Mutating a minibinder against 4-hydroxybenzoyl-CoA thioesterase

The target was 4-hydroxybenzoyl-CoA thioesterase, an enzyme from Pseudomonadota.

Target sequence: MSHFAMQQKVLFQHCDPAGIVFYPRYFEMINAVVEQWFEESLNESFAAIIVAGDGVPTRRIDTDFPRPSRLGETLTFTLDVARLGRSSLDLRIAATCGGEARLNAELTLVRIARADGRPKPWPDAIVDVIESLPASPLGSSLSSSFNKEPSHGKG

Starting binder, 64 residues: MRYEIRARFSEMPLEQFLELLKEVQEWVPELAEQHQIEKVKMKFYAKRNGSDKFSPRLDIDLER

The predicted pose of the binder on its target:
Amino acid sequence: MSHFAMQQKVLFQHCDPAGIVFYPRYFEMINAVVEQWFEESLNESFAAIIVAGDGVPTRRIDTDFPRPSRLGETLTFTLDVARLGRSSLDLRIAATCGGEARLNAELTLVRIARADGRPKPWPDAIVDVIESLPASPLGSSLSSSFNKEPSHGKG
Amino acid sequence: MRYEIRARFSEMPLEQFLELLKEVQEWVPELAEQHQIEKVKMKFYAKRNGSDKFSPRLDIDLER
Repeated sequence: MSHFAMQQKVLFQHCDPAGIVFYPRYFEMINAVVEQWFEESLNESFAAIIVAGDGVPTRRIDTDFPRPSRLGETLTFTLDVARLGRSSLDLRIAATCGGEARLNAELTLVRIARADGRPKPWPDAIVDVIESLPASPLGSSLSSSFNKEPSHGKG
Repeated sequence: MRYEIRARFSEMPLEQFLELLKEVQEWVPELAEQHQIEKVKMKFYAKRNGSDKFSPRLDIDLER
């Protein structure tokens, strides 16, 4: 099971005039999932990242939209870590409604210094938290590009 | 820095594909403005499925 989930109700603001979710609004909903996960699970809010002079842009997003979603439906979003790189993070996000697949996305985030746009390593605290998460349901392994020993036992 | 968006949509009739095209036309300028993008390369196409349905695909590459 995914370590992180949140629900989002399809509101009028998400929809085209026919009551079907307008494609760009899904990306706003995905961004909300990522932001909430950083704050709740990684203990580093987007506000803190910006104060530190950094950013975490999405370098790549690959999505599949198997079925439309309609006004008034509640979507369950799940997030799993597929791979952790030195400055990058691959995430898998899915949305379901009543068990039916509505969205499957793979994202690559990159931590950068905002002053020059160059990649920066994830802080050790973030690496420790991510390495303590349960194994990804579909992923084979987290990236081993970080040279940290697995001595952080986490309960 | 380069940013990539890839999207695949369930099959749909031609009329619905054209409506999706309008949605993409509204979205791309927002992306370019929000991210101070200097180059945009976009492919939006659909493959016929042997019926009256098409499977759209969207590839957007953005470069700052």

The site on the target combined an exposed strand edge, from Arg59 to Phe65, with a helical patch formed by Tyr23, Pro24 and Phe27. The binder's first strand paired with that edge through backbone hydrogen bonds, while its first helix lay against the patch. All structures and outcomes here were computed rather than measured, with binding judged from how each predicted interface scored. Each mutant was made from, and compared with, the best design so far, called the parent.

1. R6I+S10P+K53V came out ahead in the prediction and became the parent. On the binder's first strand, Ile6 kept the backbone pairing with target Ile61 and Thr63 and still rested against Asp62. Binder Pro10, having no amide hydrogen to donate, gave up serine's backbone bond to target Phe65 but packed against both Phe65 and Pro66. Binder Val53 made no lasting contact. Proline's packing or better strand-forming residues may have helped, but the effects could not be separated.

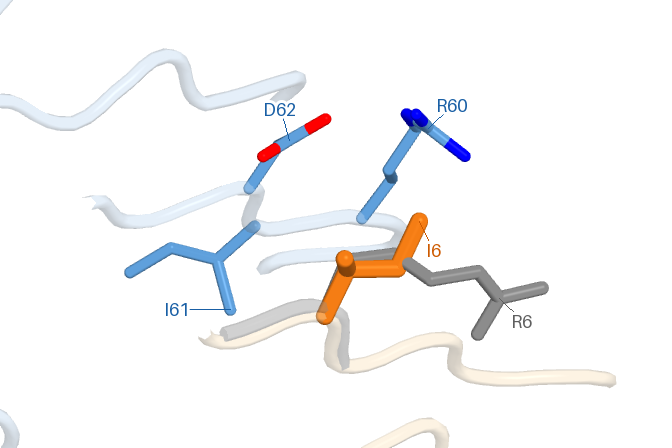
R6I is shown with target Arg60, Ile61 and Asp62, with the old side chain gray, the new one orange and target residues blue. The close-ups each come from a single predicted structure, whose polar contacts are dashed; a bond that most other predictions lack is treated as absent in the text.

2. R8Y+E23N+E30W was strongly disfavored by the calculation. No reliable bound arrangement emerged, so only the old contacts offered clues. Binder Arg8 had formed salt bridges with target Asp62 and Asp64, which neutral tyrosine could not replace. On the binder's helix, Glu23 had touched target Phe22, and Glu30 had paired with target Arg25. Losing these charge pairs was one possible cause.

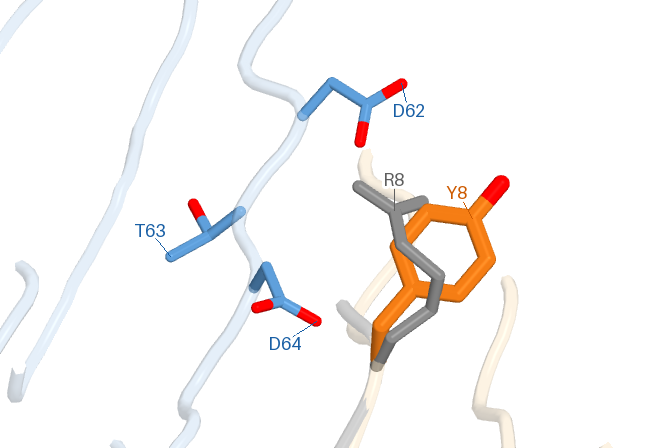
R8Y is overlaid on the parent's pose beside target Asp62, Thr63 and Asp64.

3. With M1L+I6V+E26D, predicted affinity fell. Binder Leu1 still met target Pro57, and binder Val6 preserved the strand pairing. The clearest loss was on the binder's helix, where Glu26 had reached target Phe22 and the shorter Asp26 no longer did, which may have contributed.

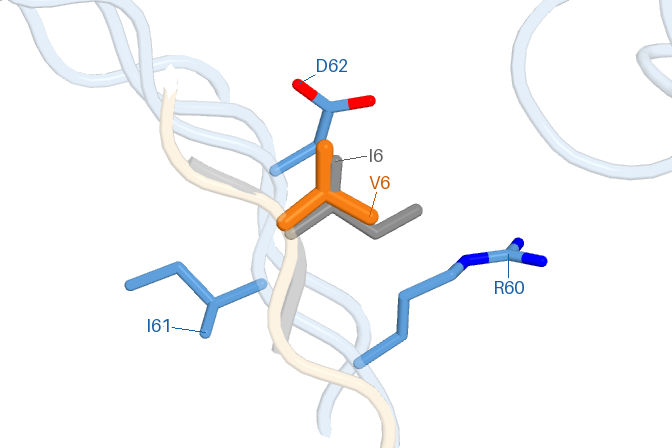
I6V is shown with target Arg60, Ile61 and Asp62.

4. Y3L+E23M+V24T outperformed the parent in silico and replaced it. Binder Glu23 had sat close to target Asp16, placing like charges together, whereas neutral, flexible Met23 packed against both Asp16 and Phe22. Binder Thr24 offered a hydroxyl that hydrogen-bonded to target Tyr23, where valine had made no steady contact. Binder Leu3 settled onto target Thr58, which tyrosine had only grazed, and binder Trp27 gained contact with target Phe22 and Tyr23. Relieved repulsion and closer packing plausibly outweighed the loss of binder Arg8's salt bridge to target Asp64.

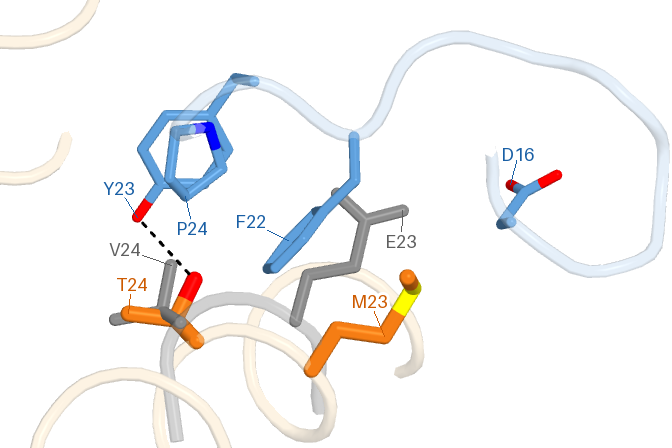
E23M and V24T are shown with target Asp16, Phe22, Tyr23 and Pro24.

5. E4Q+A7W+I60M fell far behind in the prediction. Binder Gln4 kept the strand pairing but traded a salt bridge with target Arg60 for a hydrogen bond. Binder Trp7 added contact with target Pro24, while binder Met60 lost a faint touch on target Tyr23. Nearby, binder Ile5 left target Phe27, Thr24 lost its bond to target Tyr23, and Trp27 left target Phe22. A large ring in place of alanine may have crowded these neighbors out of position.

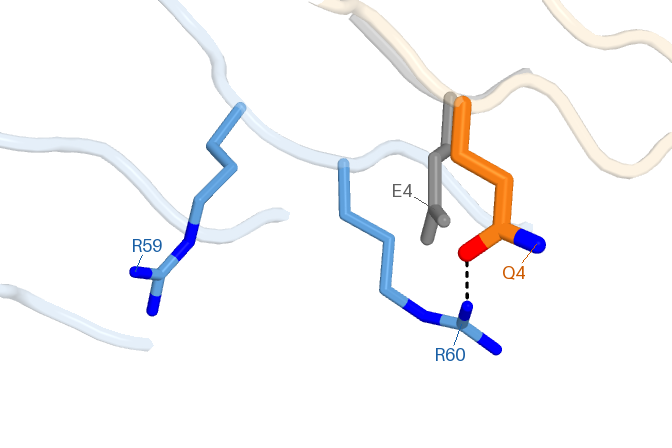
E4Q is shown with target Arg59 and Arg60.

6. M1L+R8K+L20E was expected to hurt badly, and yielded no dependable model of the complex. Lysine kept the charge at binder position 8 but lacked arginine's broad hydrogen-bonding group for target Asp62. Glu20 put a charge on the binder's helix where leucine had packed against target Tyr23, and burying charge is usually costly. Either could have mattered, as could the change at binder Met1, which had touched target Pro57.

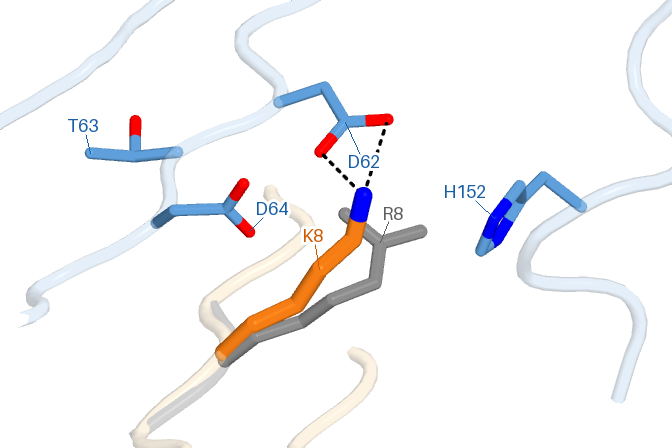
R8K is shown with target Asp62, Thr63 and Asp64.

7. For E4D+R8I+L20F, predicted affinity dropped sharply, and the binder could not be placed with confidence. Its Glu4 and Arg8 had formed salt bridges with target Arg60 and Asp62, respectively. Aspartate has less reach than glutamate, and isoleucine has no charge, so both pairings were at risk. Binder Phe20 also brought a rigid ring to the spot where leucine had met target Tyr23.

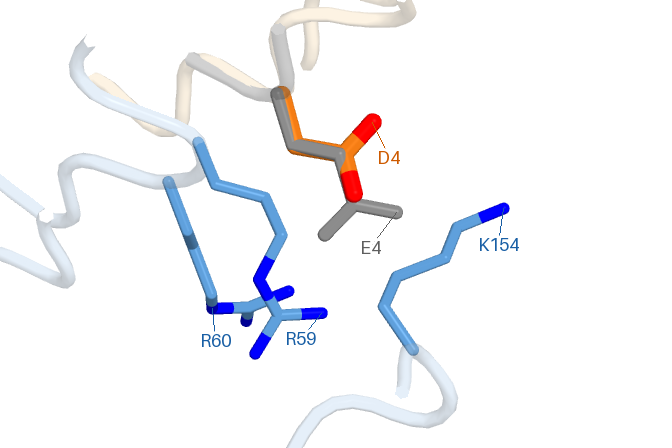
E4D is shown with target Arg59 and Arg60.

8. R2Q+E4D+I60M underperformed by a wide margin in silico. Binder Asp4 retained its backbone bonds but formed no salt bridge with target Arg60. Binder position 2 only brushed the target before and after, and Met60 made no steady contact. Binder Ala7, Trp27 and Leu58 all lost their packing against target Tyr23, although Thr24 and Phe44 gained some. Aspartate's poor fit in strands, or a disturbed binder core around Met60, might have explained this rearrangement.

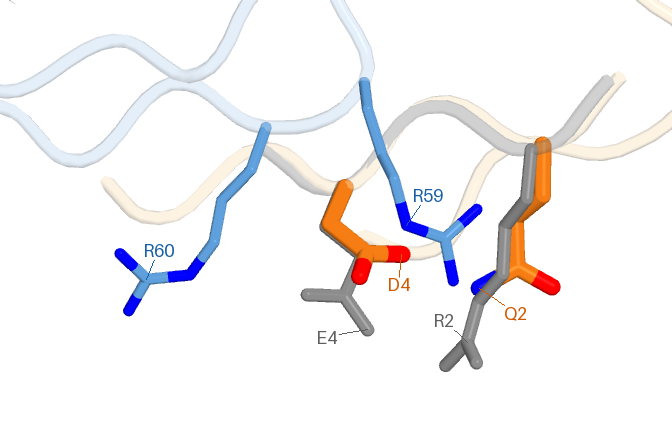
E4D and R2Q are shown with target Arg59 and Arg60.

9. I6R+E33A+F54Y was favored by the calculation and was carried forward. The binder's restored Arg6 kept the strand pairing and the contact with target Asp62, despite lying near the like-charged target Arg60. Binder Ala33 and Tyr54 stayed clear of the target. Binder Arg8 regained its salt bridge with target Asp64, a possible source of the gain, while Ala7 lost contact with target Tyr23. The reversal suggested that isoleucine at position 6 had not been essential to the first mutant's gain.

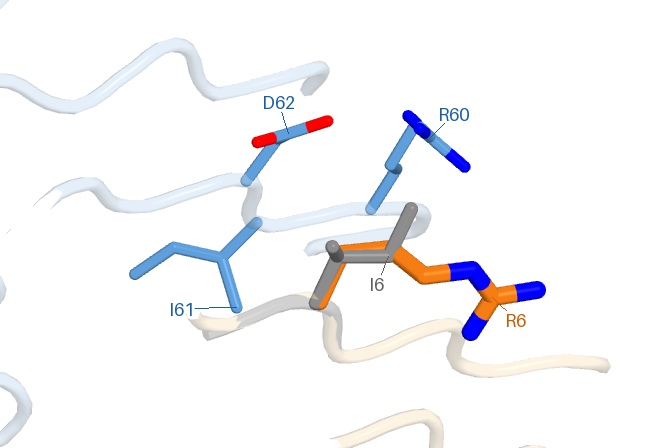
I6R is shown with target Arg60, Ile61 and Asp62.

10. F9I+K39E+N49V came out behind in the prediction. The ring of binder Phe9 had spanned target Tyr23 and Phe65, linking the helical patch to the strand edge, but the smaller Ile9 reached only Tyr23. Binder positions 39 and 49 lay away from the interface. The missing aromatic contact was the likeliest explanation, even though binder Pro10 gained contact with target Arg67 and Pro68.

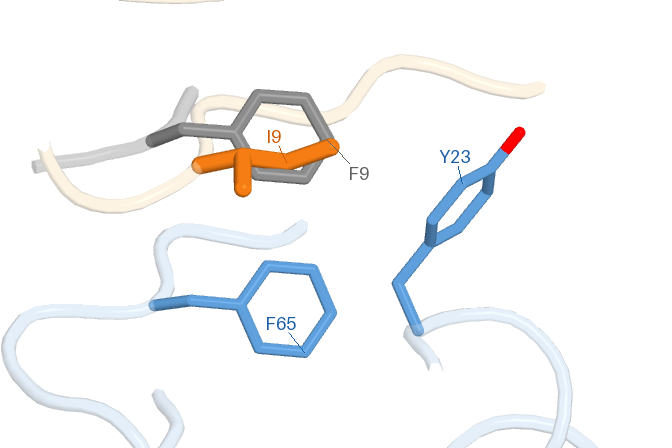
F9I is shown with target Tyr23 and Phe65.

11. F9I+M12L+T24H lowered predicted affinity steeply. Binder Ile9 again missed target Phe65, and this time binder Ala7 lost it too. Binder His24 kept a hydrogen bond to target Tyr23 and reached Phe22, but binder Trp27 came away from Tyr23, perhaps displaced by the larger neighbor. Binder Leu12 made no lasting contact. Weaker packing on both target rings may have accounted for the larger decline.

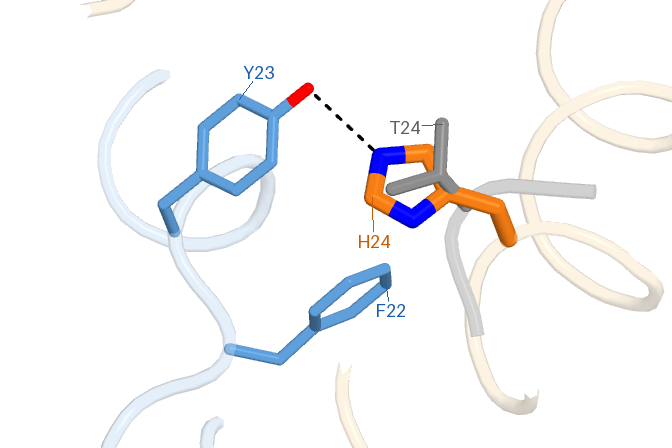
T24H is shown with target Phe22 and Tyr23.

12. L3F+E4R+P10Y left predicted affinity about level, so the parent was retained. The pose shifted, with binder Phe3 spreading along target Thr58 to Ile61. Binder Tyr10 restored the backbone bond to target Phe65 and extended to Arg67 and Pro68. Meanwhile, binder Arg4 faced target Arg60 with a like charge, and binder Arg8 lost its salt bridge to target Asp62. The added packing may have offset poorer electrostatics, and the Glu4 salt bridge was evidently dispensable in this setting.

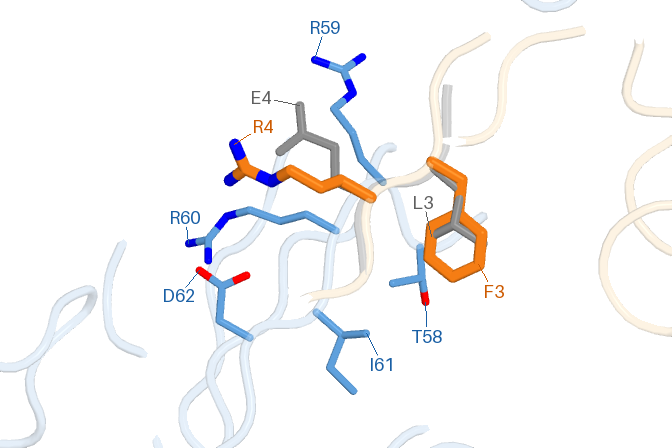
E4R and L3F are shown with target Thr58 through Asp62.

13. L3I+R6Y+T24E was heavily disfavored by the calculation. Binder Ile3 only skimmed target Thr58, where leucine had packed. Binder Tyr6 lay on target Arg60 and Asp62 without the like-charge pairing, and binder Glu24 still hydrogen-bonded to target Tyr23. These modest changes did not explain so large a drop, though a charge against the aromatic patch may have been costly.

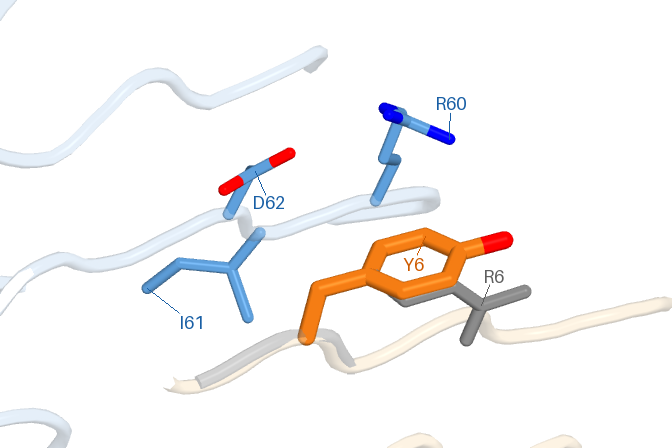
R6Y is shown with target Arg60, Ile61 and Asp62.

14. E4D+P10V+L58G was expected to hurt severely, and no trustworthy pose was found. The mutations shortened the binder's acid facing target Arg60, replaced the proline lying on target Phe65 and Pro66, and removed a side chain that had touched target Tyr23. Glycine in the binder's third strand could also have left a cavity and loosened the fold.

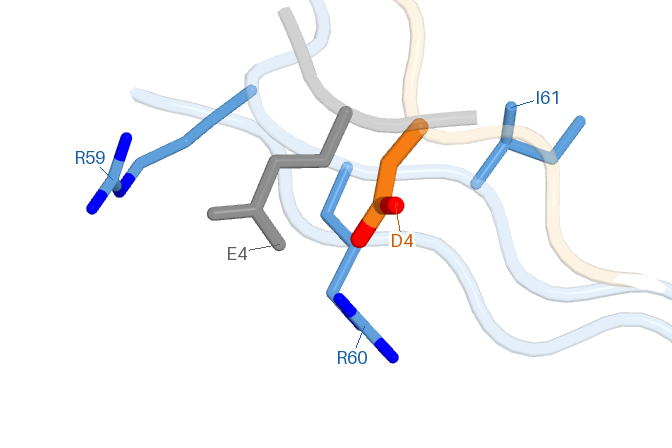
E4D is overlaid on the parent's pose beside target Arg59, Arg60 and Ile61.

15. M1W+R6Q+R8L trailed the parent by a long way in the prediction. Binder Leu8 kept its backbone bonds to target Thr63 and Phe65 but could form no salt bridge with Asp62 or Asp64. Binder Gln6 removed another positive charge near those acids, and binder Trp1 held target Pro57 but lost Arg59. With the strand still paired, the loss of complementary charge seemed the most likely cause.

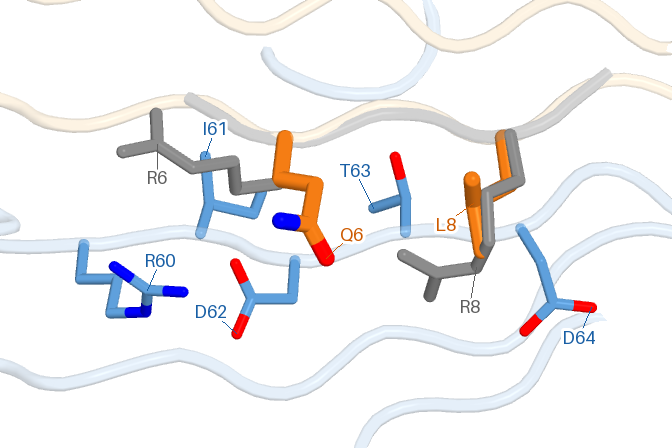
R6Q and R8L are shown with target Arg60 through Asp64.

16. With E4Q+A7Y+F9M, predicted affinity fell a long way. Binder Gln4 lacked the salt bridge to target Arg60, and binder Met9 lost target Phe65. Binder Tyr7 touched target Tyr23, Thr63 and Phe65, yet binder Ile5 came off target Phe27, just as it had alongside Trp7. The repetition suggested that a large ring at position 7 wedged this region apart.

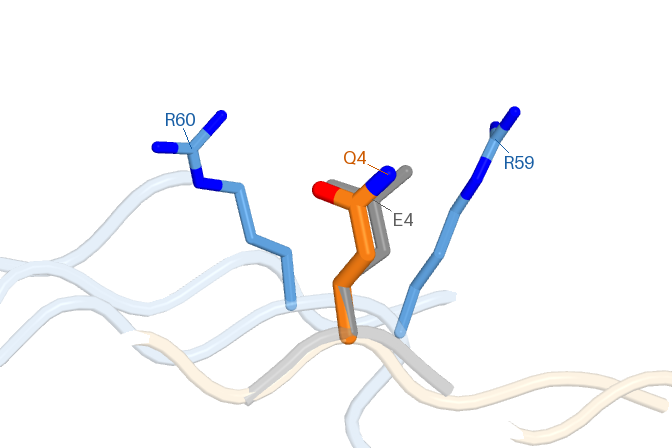
E4Q is shown with target Arg59 and Arg60.

17. I5V+L20M+M23F greatly underperformed in silico. Binder Val5 still touched target Phe27 and Ile61, and binder Met20 still met target Tyr23. Binder Phe23 kept target Phe22 but exchanged Asp16 for Pro17. The contacts gave little explanation for a loss this large, although all three swaps could have spoiled a snug hydrophobic fit.

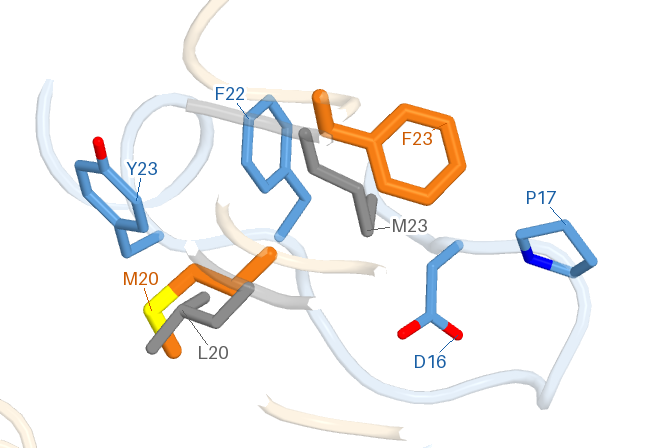
M23F and L20M are shown with target Asp16, Pro17, Phe22 and Tyr23.

The best design overall was the ninth mutant, which came out far ahead of the start in the prediction and had a confidently modelled interface. It carried Y3L+S10P+E23M+V24T+E33A+K53V+F54Y.

Final binder: MRLEIRARFPEMPLEQFLELLKMTQEWVPELAAQHQIEKVKMKFYAKRNGSDVYSPRLDIDLER

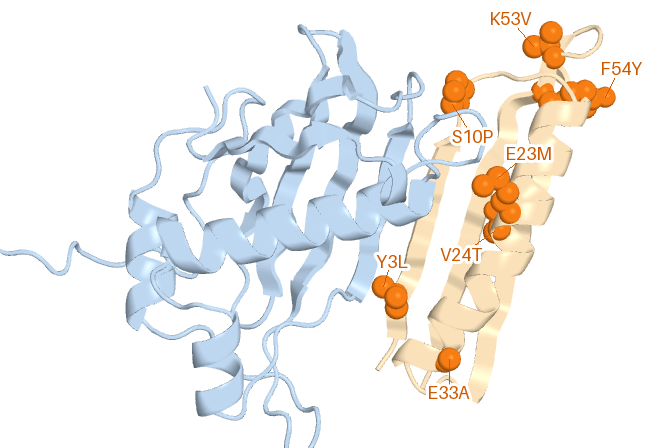
The final complex is shown with the target pale blue, the binder pale orange and the side chains that differ from the start as orange spheres.

Because mutations always came in groups, the preferences at single positions remained inferences. Along the target's strand edge, the predictions favored backbone pairing through binder positions 4, 6 and 8, supported by complementary charge. Arg8, facing target Asp62 and Asp64, had the most consistent support, since every mutant replacing it fell far behind, even with lysine. Glu4 suited target Arg60, though a mutant with arginine there and added aromatic packing broke even. Position 6 accommodated arginine or isoleucine.

Around the target's aromatic residues, the predictions favored closely fitted, uncharged binder side chains: Ile5 on Phe27, a small Ala7 beside Phe65, Phe9 spanning Tyr23 and Phe65, and Trp27 across the helical patch. Binder Leu20, Leu58 and the small hydrogen-bonding Thr24 surrounded target Tyr23, while Met23 lay against target Asp16 and Phe22. At the ends of the paired strand, binder Leu3 covered target Thr58 and Pro10 covered Phe65 and Pro66.

The calculation disfavored binders with aspartate or glutamine at position 4, large rings at 7, nonaromatic residues at 9, acids at 20 or 24, or glycine at 58.